Shaping a nanobody against peptide deformylase

A tyrosine flanked by acidic residues marks one helix of peptide deformylase from Bacillota, the target here. This helix, a glutamate-rich loop and the neighboring strands form the site approached by a nanobody binder.

Target sequence: MAIRKILHEGDPTLLKKSRRVKRFDDRLATLADDMIETMYDSDGVGLAAPQVGVLRRLFVMDVMDSEGEEEPVIFVNPEIIAEDGVQRGIEGCLSLPGLVGVVSRPLTVTIRAQDIDGEYFEETYTGLAARCVCHETDHLDGILYRRRSETVLCTREEYEEEVRRKAEIEAARQEEGDASDDDTVSELSADEECHDAMPEDEVDA

Starting nanobody: EVQLVESGGGLVQTGDSLRLSCAASGSILHILSMAWFRQAPGKQRELVARVTRRGRTIYADFAKVRFTISRDTAKQTVYLQMSSLRPEDTAVYYCAVRRQRSWYWGQGTQVTVSS

Here is the predicted structure of the unmutated complex.
């Protein structure tokens, strides 16, 4: 098992569609194992093959709940076959290091895929796992989450600072009386102010 | 096919320590969890400890204090360090690995703890 280099935004490979896997051989198995190790080395919960420079329809995922009893799952030739509901929350990407943005996804997805031996399975995911499935499936179609972000991407530090500022404002309102019940995470934590100084023309094109 | 080779079992006395090891070979790609189970005479096979692919450990209540599971990912080898052994720890200890969606089992190694 080896750590593979993660490609970053700006690499044209990340914008290409990946091809279906036809051969379920030892090379595919080695790639999937390397991707799991690479994902863990980077503290990720998902990784798609294009992110390591391989244009095949394969991604790996391990969304830890509380005690880490879940195992990584390998999705070959994945297809989202059903979606339900909506969730809004932050996303980050190993190919856009240090940045976050707010993205809306289905709350629940049903995915059909093959395992590493080519056997078909279907699973239904909700919440963070559903978000990860959508995020990684997008990579296979050359779609980076920046394209879907409802906010201008900002650093995680800028995001955390904004969350703290909003919490301080809300705490002050509660000490003065009736606090407003509002959707604090989705709007303020994702505000566009987290990058007033970043020139948008600096993205390599 | 994955193959499991267990070692380290034997006859010991109450209070002794033992270290079990199990090396996986053959189709070792995509080994996820590695675990130790045990089966005492007349009882159901039970989990002793499990280590996930990510390296998190899960222990049965009886094992939490006295036993330590670890894995060497490079060798695909799982270890069980057992200390302060008691006669009730007498069992056949089975190495197990999860590959993909299935569990695979070793032949077992006998641990016998005498009074």

All structures and outcomes are computed, so each verdict comes from a prediction of the interface rather than from an experiment. Numbering runs sequentially along each chain, not by an antibody scheme, and every mutation is in the binder.

At the outset, the binder's CDR1 lies by target Ala29 and Asp33, CDR2 by Tyr40 and the acidic loop around Glu71, and CDR3 by Asp117 and Glu123. Each candidate is built from the current lead and compared with it, beginning with the starting nanobody.

What happens with Ser33→Thr in CDR1 and Arg56→Asn in CDR2? Computed binding goes down, and the lead stays. Ser33 hydrogen-bonds to target Glu71, and Arg56 rests against target Met64. Threonine keeps the hydroxyl but adds a branch, while asparagine gives up length and charge. The candidate cannot be placed reliably, so its contacts offer no explanation.

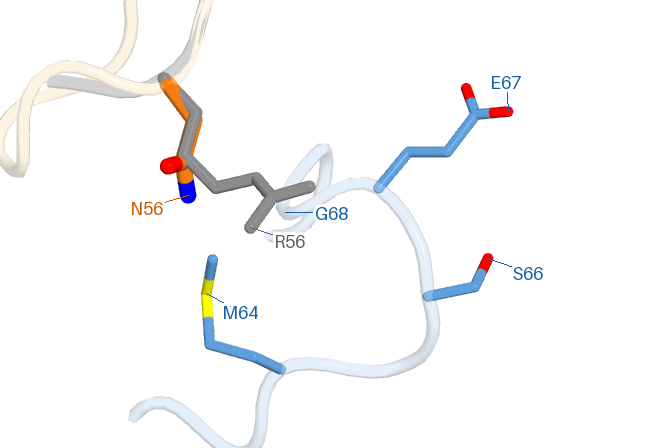
Arg56→Asn, overlaid on the earlier pose near target Met64 and Glu67, with the old side chain gray, the new one orange and target residues blue. In every panel, a dashed line is a polar contact in that particular model; some don't hold up in repeat predictions, and the text doesn't count them.

How does Ser33→Thr fare alongside Thr52→Val and Arg53→Lys in CDR2? Predicted affinity decreases, so none is kept. In the lead, Thr52 touches target Glu71, while Arg53 forms salt bridges with target Asp33 and Glu37 and lies along Ile36, Tyr40 and Pro72. Valine removes a hydroxyl, and lysine offers fewer hydrogen-bond donors than arginine. Again the pose is uncertain, and the shared Thr33 is only a suspect.

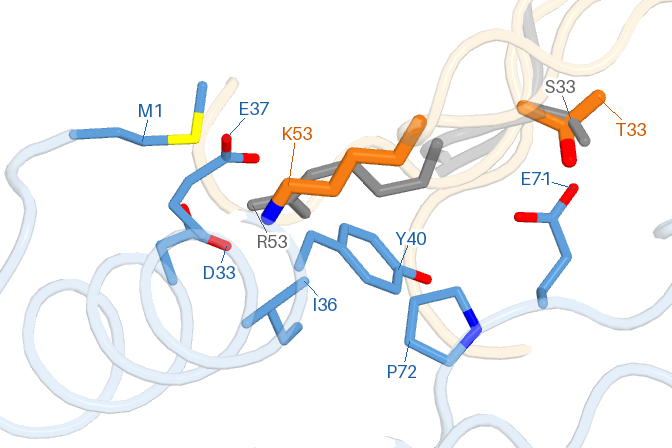
Arg53→Lys and Ser33→Thr, overlaid on the earlier pose near target Asp33, Glu37 and Glu71.

What about Leu29→Val in CDR1 with Arg53→Trp? The pair is predicted to boost binding and becomes the current lead. Trp53 gives up arginine's salt bridges but keeps its contacts with target Ile36, Tyr40 and Pro72 and adds Met1. A broad ring plausibly suits this partly nonpolar patch. Val29 only grazes target Asp33, where leucine rested against both Ala29 and Asp33, and binder Arg50 loses a salt bridge to target Glu69. Tryptophan is the likelier contributor, though it is not tested alone.

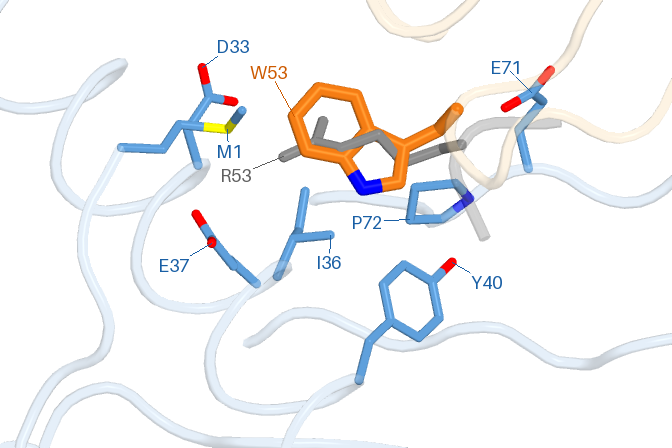
Arg53→Trp among target Met1, Ile36, Glu37, Tyr40 and Pro72.

Do His30→Ser and Leu32→Thr in CDR1, with Ser102→His in CDR3, change the picture? The modelled interface improves, and all three are carried forward. Ser30 keeps histidine's hydrogen bond to target Asp33 and adds one through its backbone. Thr32 settles against target Pro72, which leucine had been only brushing. Position 102 has no lasting contact before or after.

Elsewhere, binder Arg98 gains a salt bridge to target Glu71, and binder Arg101 gains contact with target Val73 and Glu123. The smaller CDR1 side chains may let the nanobody seat more closely.

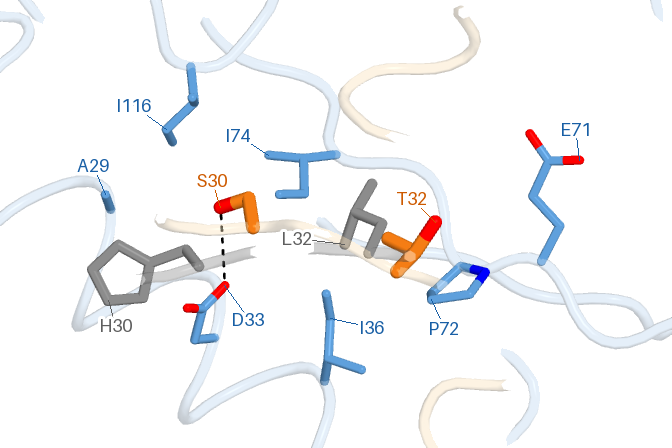
His30→Ser and Leu32→Thr near target Asp33, Ile36 and Pro72.

What follows from Arg50→Ser and Thr52→Asn in CDR2, with Arg99→Pro in CDR3? Computed binding goes down sharply, leaving the lead in place. In the lead's model, Arg50 pairs with target Glu69, Thr52 hydrogen-bonds to Glu70, and Arg99 pairs with Asp117. No dependable pose emerges for the candidate, but removing two positive charges that face an acidic surface is a plausible cause.

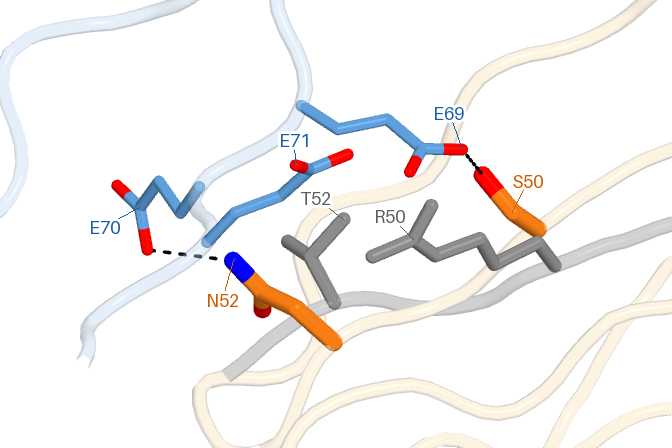
Arg50→Ser and Thr52→Asn beside target Glu69, Glu70 and Glu71.

And if Arg99→Pro comes with Val29→Leu? Predicted affinity decreases steeply, and both are dropped. Pro99 loses the salt bridge to target Asp117 and merely skims Ile116, while Leu29 makes lighter contact with target Ala29 than valine does. Binder Arg101 also loses its close fit against target Val73 and Glu123. Proline lacks charge and restricts the backbone, so it may disturb more of CDR3 than its own position.

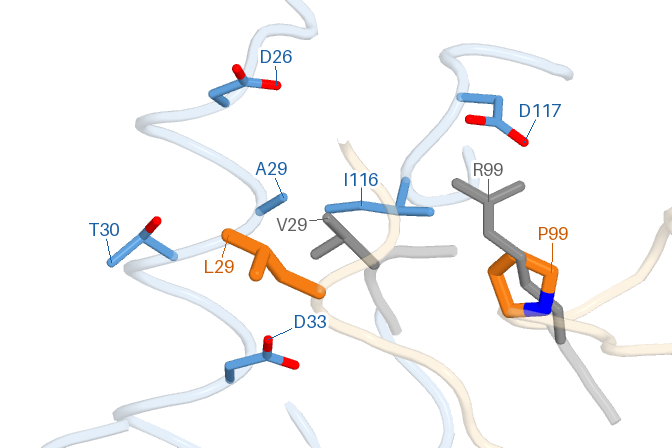
Val29→Leu and Arg99→Pro near target Ala29, Asp33, Ile116 and Asp117.

How do Thr32→Phe, Trp53→Phe and, in CDR2, Ile58→Ala perform together? They are predicted to diminish binding, so the lead holds. Phe32 reaches beyond target Pro72 to Ile36 and Ile74, while Ala58 loses a faint contact with target Glu69. Phe53 stays against target Met1, Ile36 and Tyr40 but loses the hydrogen bond to Glu37 and a backbone bond to Glu70. Phenylalanine lacks tryptophan's ring NH, which may matter where a nonpolar patch borders an acid.

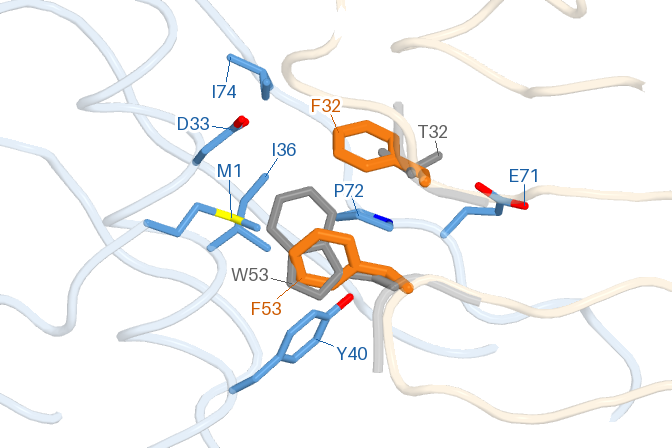
Trp53→Phe and Thr32→Phe near target Ile36, Tyr40, Pro72 and Ile74.

What is the effect of Thr52→Ile with Arg98→Lys in CDR3? The modelled interface deteriorates badly, and neither is adopted. Lys98 preserves the salt bridge to target Glu71. Ile52, lacking a hydroxyl, loses the hydrogen bond to target Glu70 and hardly meets the loop. Binder Arg101 again loosens from target Val73 and Glu123. A nonpolar side chain seems ill suited to these glutamates, although lysine may share the responsibility.

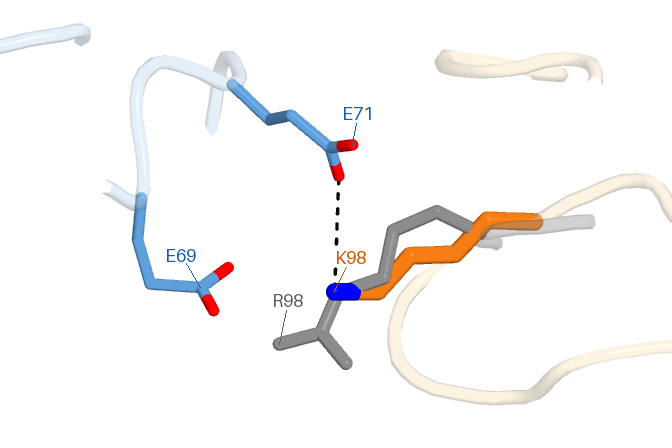
Arg98→Lys near target Glu69 and Glu71.

Where do Arg56→Thr and, in CDR3, Arg101→Ser take the design? Computed binding goes down by a wide margin, and the lead is unchanged. Position 56 only brushes target Glu70 with either side chain. Arg101, however, lies across target Val73 and Phe121 and forms a salt bridge with Glu123, while serine makes no lasting contact. The loss probably comes from here, since arginine supplies both a long stem for packing and a charged tip.

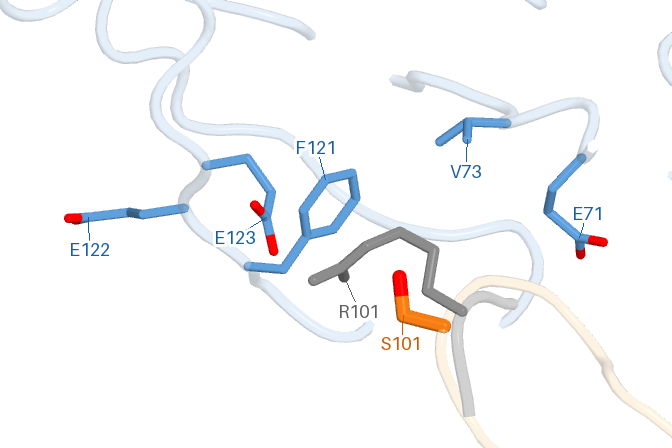
Arg101→Ser opposite target Val73, Phe121 and Glu123.

What comes of Thr32→Lys with Arg54→Lys and Ile58→Leu in CDR2? The set is predicted to diminish binding greatly and is discarded. Lys32 touches target Ile74 as well as Pro72, bringing a charge to a nonpolar spot. Lys54 keeps arginine's contact with target Tyr40 but loses Glu70, including a backbone hydrogen bond. Leu58, like isoleucine, scarcely reaches target Glu69. Either lysine could be responsible, so positive charge alone does not appear to be enough.

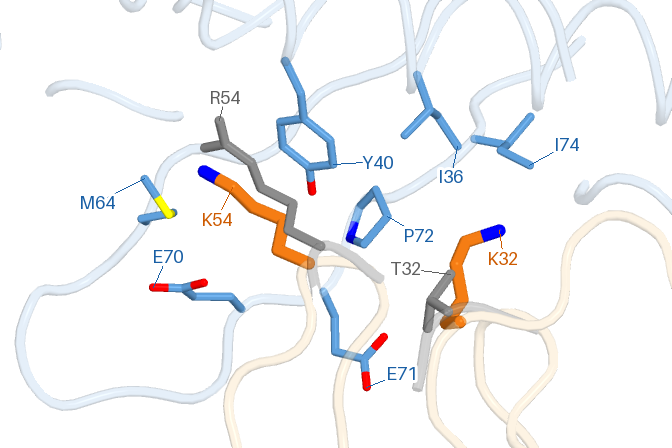
Arg54→Lys and Thr32→Lys near target Tyr40, Glu70, Pro72 and Ile74.

How does the model respond to Val29→Leu, Ser30→Asn and Arg54→Gln? Predicted affinity increases greatly, and this candidate becomes the current lead. Asn30 keeps serine's hydrogen bonds to target Asp33, adds one to the backbone of Ala29, and nestles against Ala29, Ile74 and Ile116. Gln54 retains arginine's contacts with target Tyr40 and Glu70 and adds a hydrogen bond to Glu70. Leu29 touches target Ala29 just as valine does. The two amides seem to have the right reach for their partners, though their separate shares are unknown.

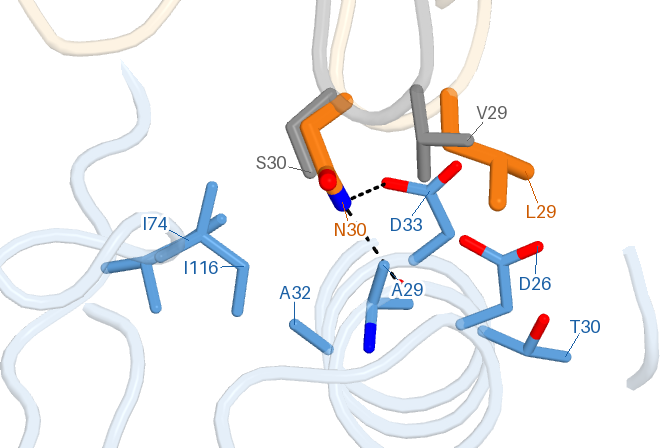
Ser30→Asn and Val29→Leu near target Ala29, Asp33, Ile74 and Ile116.

What do Trp53→His, Gln54→Leu and Ile58→Lys do to CDR2? The modelled interface deteriorates severely, so the lead remains. Histidine offers less surface than Trp53 presents to the target helix, leucine cannot make Gln54's side-chain hydrogen bond to target Glu70, and lysine replaces an isoleucine resting against target Glu69. Without a trustworthy pose, these remain chemical guesses.

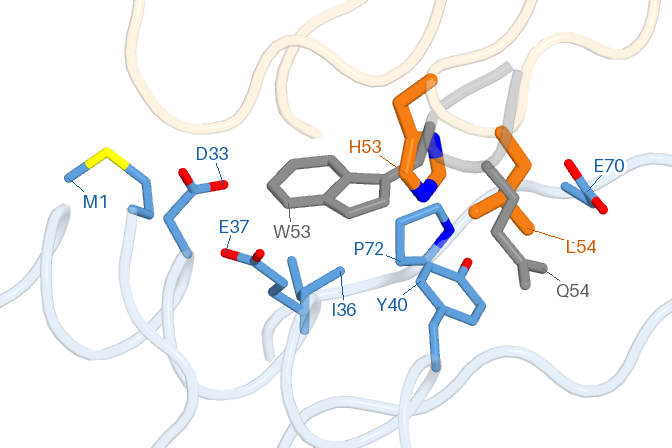
Trp53→His and Gln54→Leu near target Glu37, Tyr40 and Glu70.

What happens when Asn30→Ser and Gln54→Arg accompany Ile58→Val? Computed binding goes down substantially, and the candidate is set aside. Ser30 still bonds to target Asp33 but no longer reaches Ala29, Ile74 or Ile116. Arg54 keeps only target Tyr40, and Val58 loses touch with target Glu69. Leu29 is still present, which suggests that the earlier gain owes more to the amides.

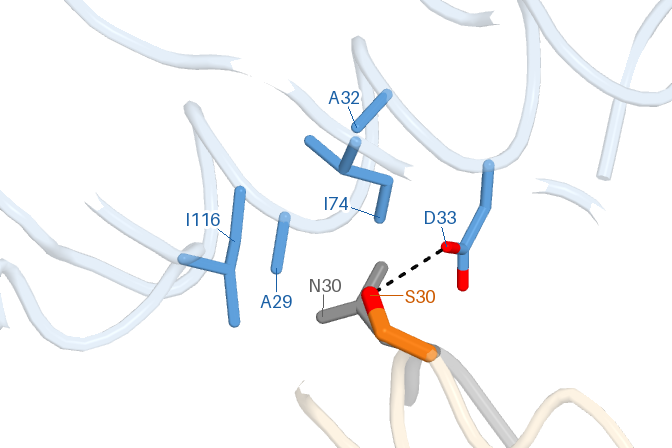
Asn30→Ser near target Ala29, Asp33, Ile74 and Ile116.

How about Leu29→Asn, Thr32→Phe and Gln54→His? Predicted affinity decreases markedly, and the lead stands. Asn29 keeps the contact with target Ala29, and Phe32 again spreads over target Ile36, Pro72 and Ile74. Yet His54 loses target Glu70, and binder Asn30 loses its hold on target Ala29. The bulky Phe32 may displace its neighbor, though no candidate isolates it.

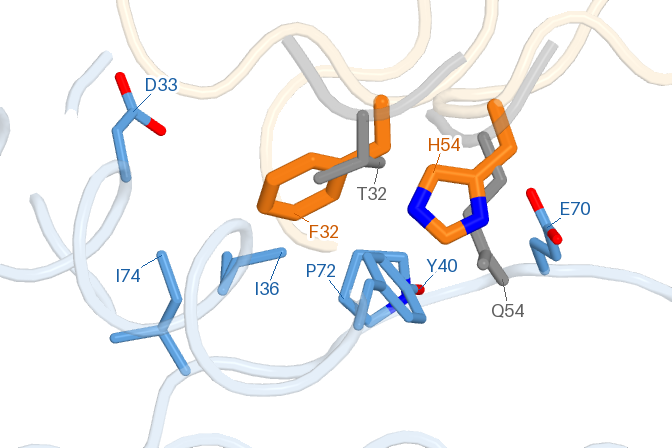
Thr32→Phe and Gln54→His near target Ile36, Tyr40, Glu70 and Pro72.

What results from Asn30→Ser, Trp53→Phe and Gln54→Arg together? They are predicted to diminish binding considerably and are not retained. Ser30 again keeps only target Asp33, and Phe53 loses the hydrogen bonds to target Glu37 and Glu70. Arg54 does form a salt bridge with target Glu70 this time, but that apparently cannot offset the other losses.

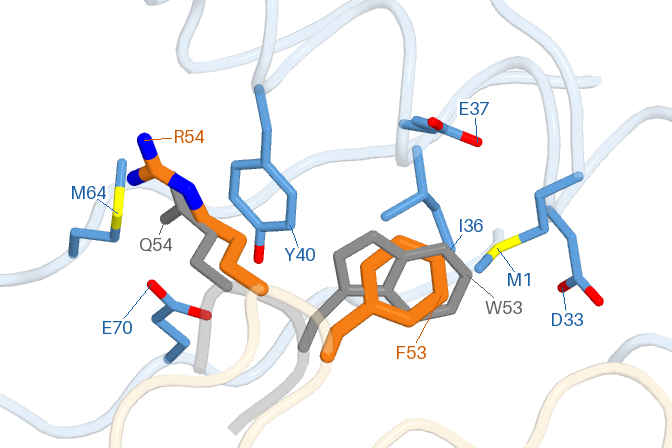
Trp53→Phe and Gln54→Arg near target Glu37, Tyr40 and Glu70.

The best design overall is the lead that acquires Asn30 and Gln54. Its modelled interface is confident, and its predicted binding is far better than the starting nanobody's.

Final nanobody: EVQLVESGGGLVQTGDSLRLSCAASGSILNITSMAWFRQAPGKQRELVARVTWQGRTIYADFAKVRFTISRDTAKQTVYLQMSSLRPEDTAVYYCAVRRQRHWYWGQGTQVTVSS

Its net mutations are His30→Asn, Leu32→Thr, Arg53→Trp, Arg54→Gln and Ser102→His, with position 29 back at leucine.

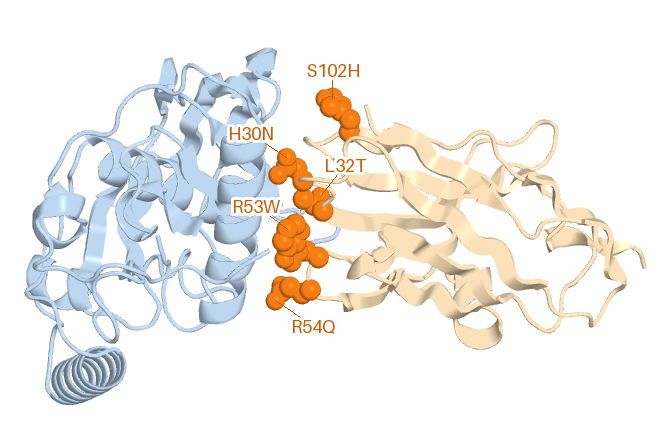
The whole final complex, with the target pale blue, the binder pale orange and side chains that differ from the start as orange spheres.

What does this target want from a binder? Because the mutations come in groups, each preference is an inference. Along the target helix, the predictions favor tryptophan at binder position 53, covering Ile36 and Tyr40 while bonding to Glu37, and asparagine at 30, bonding to Asp33 and the Ala29 backbone. They favor a compact threonine at 32 against target Pro72, and neutral hydrogen-bonding side chains, Thr52 and Gln54, at target Glu70.

Around these, the predictions favor keeping binder Arg50 and Arg98 at the acidic loop, Arg99 at target Asp117, and Arg101 across target Val73, Phe121 and Glu123. They weigh against smaller rings at 53, phenylalanine or lysine at 32, nonpolar side chains at 52, proline at 99, and shortening the arginines that pair with the target's acids.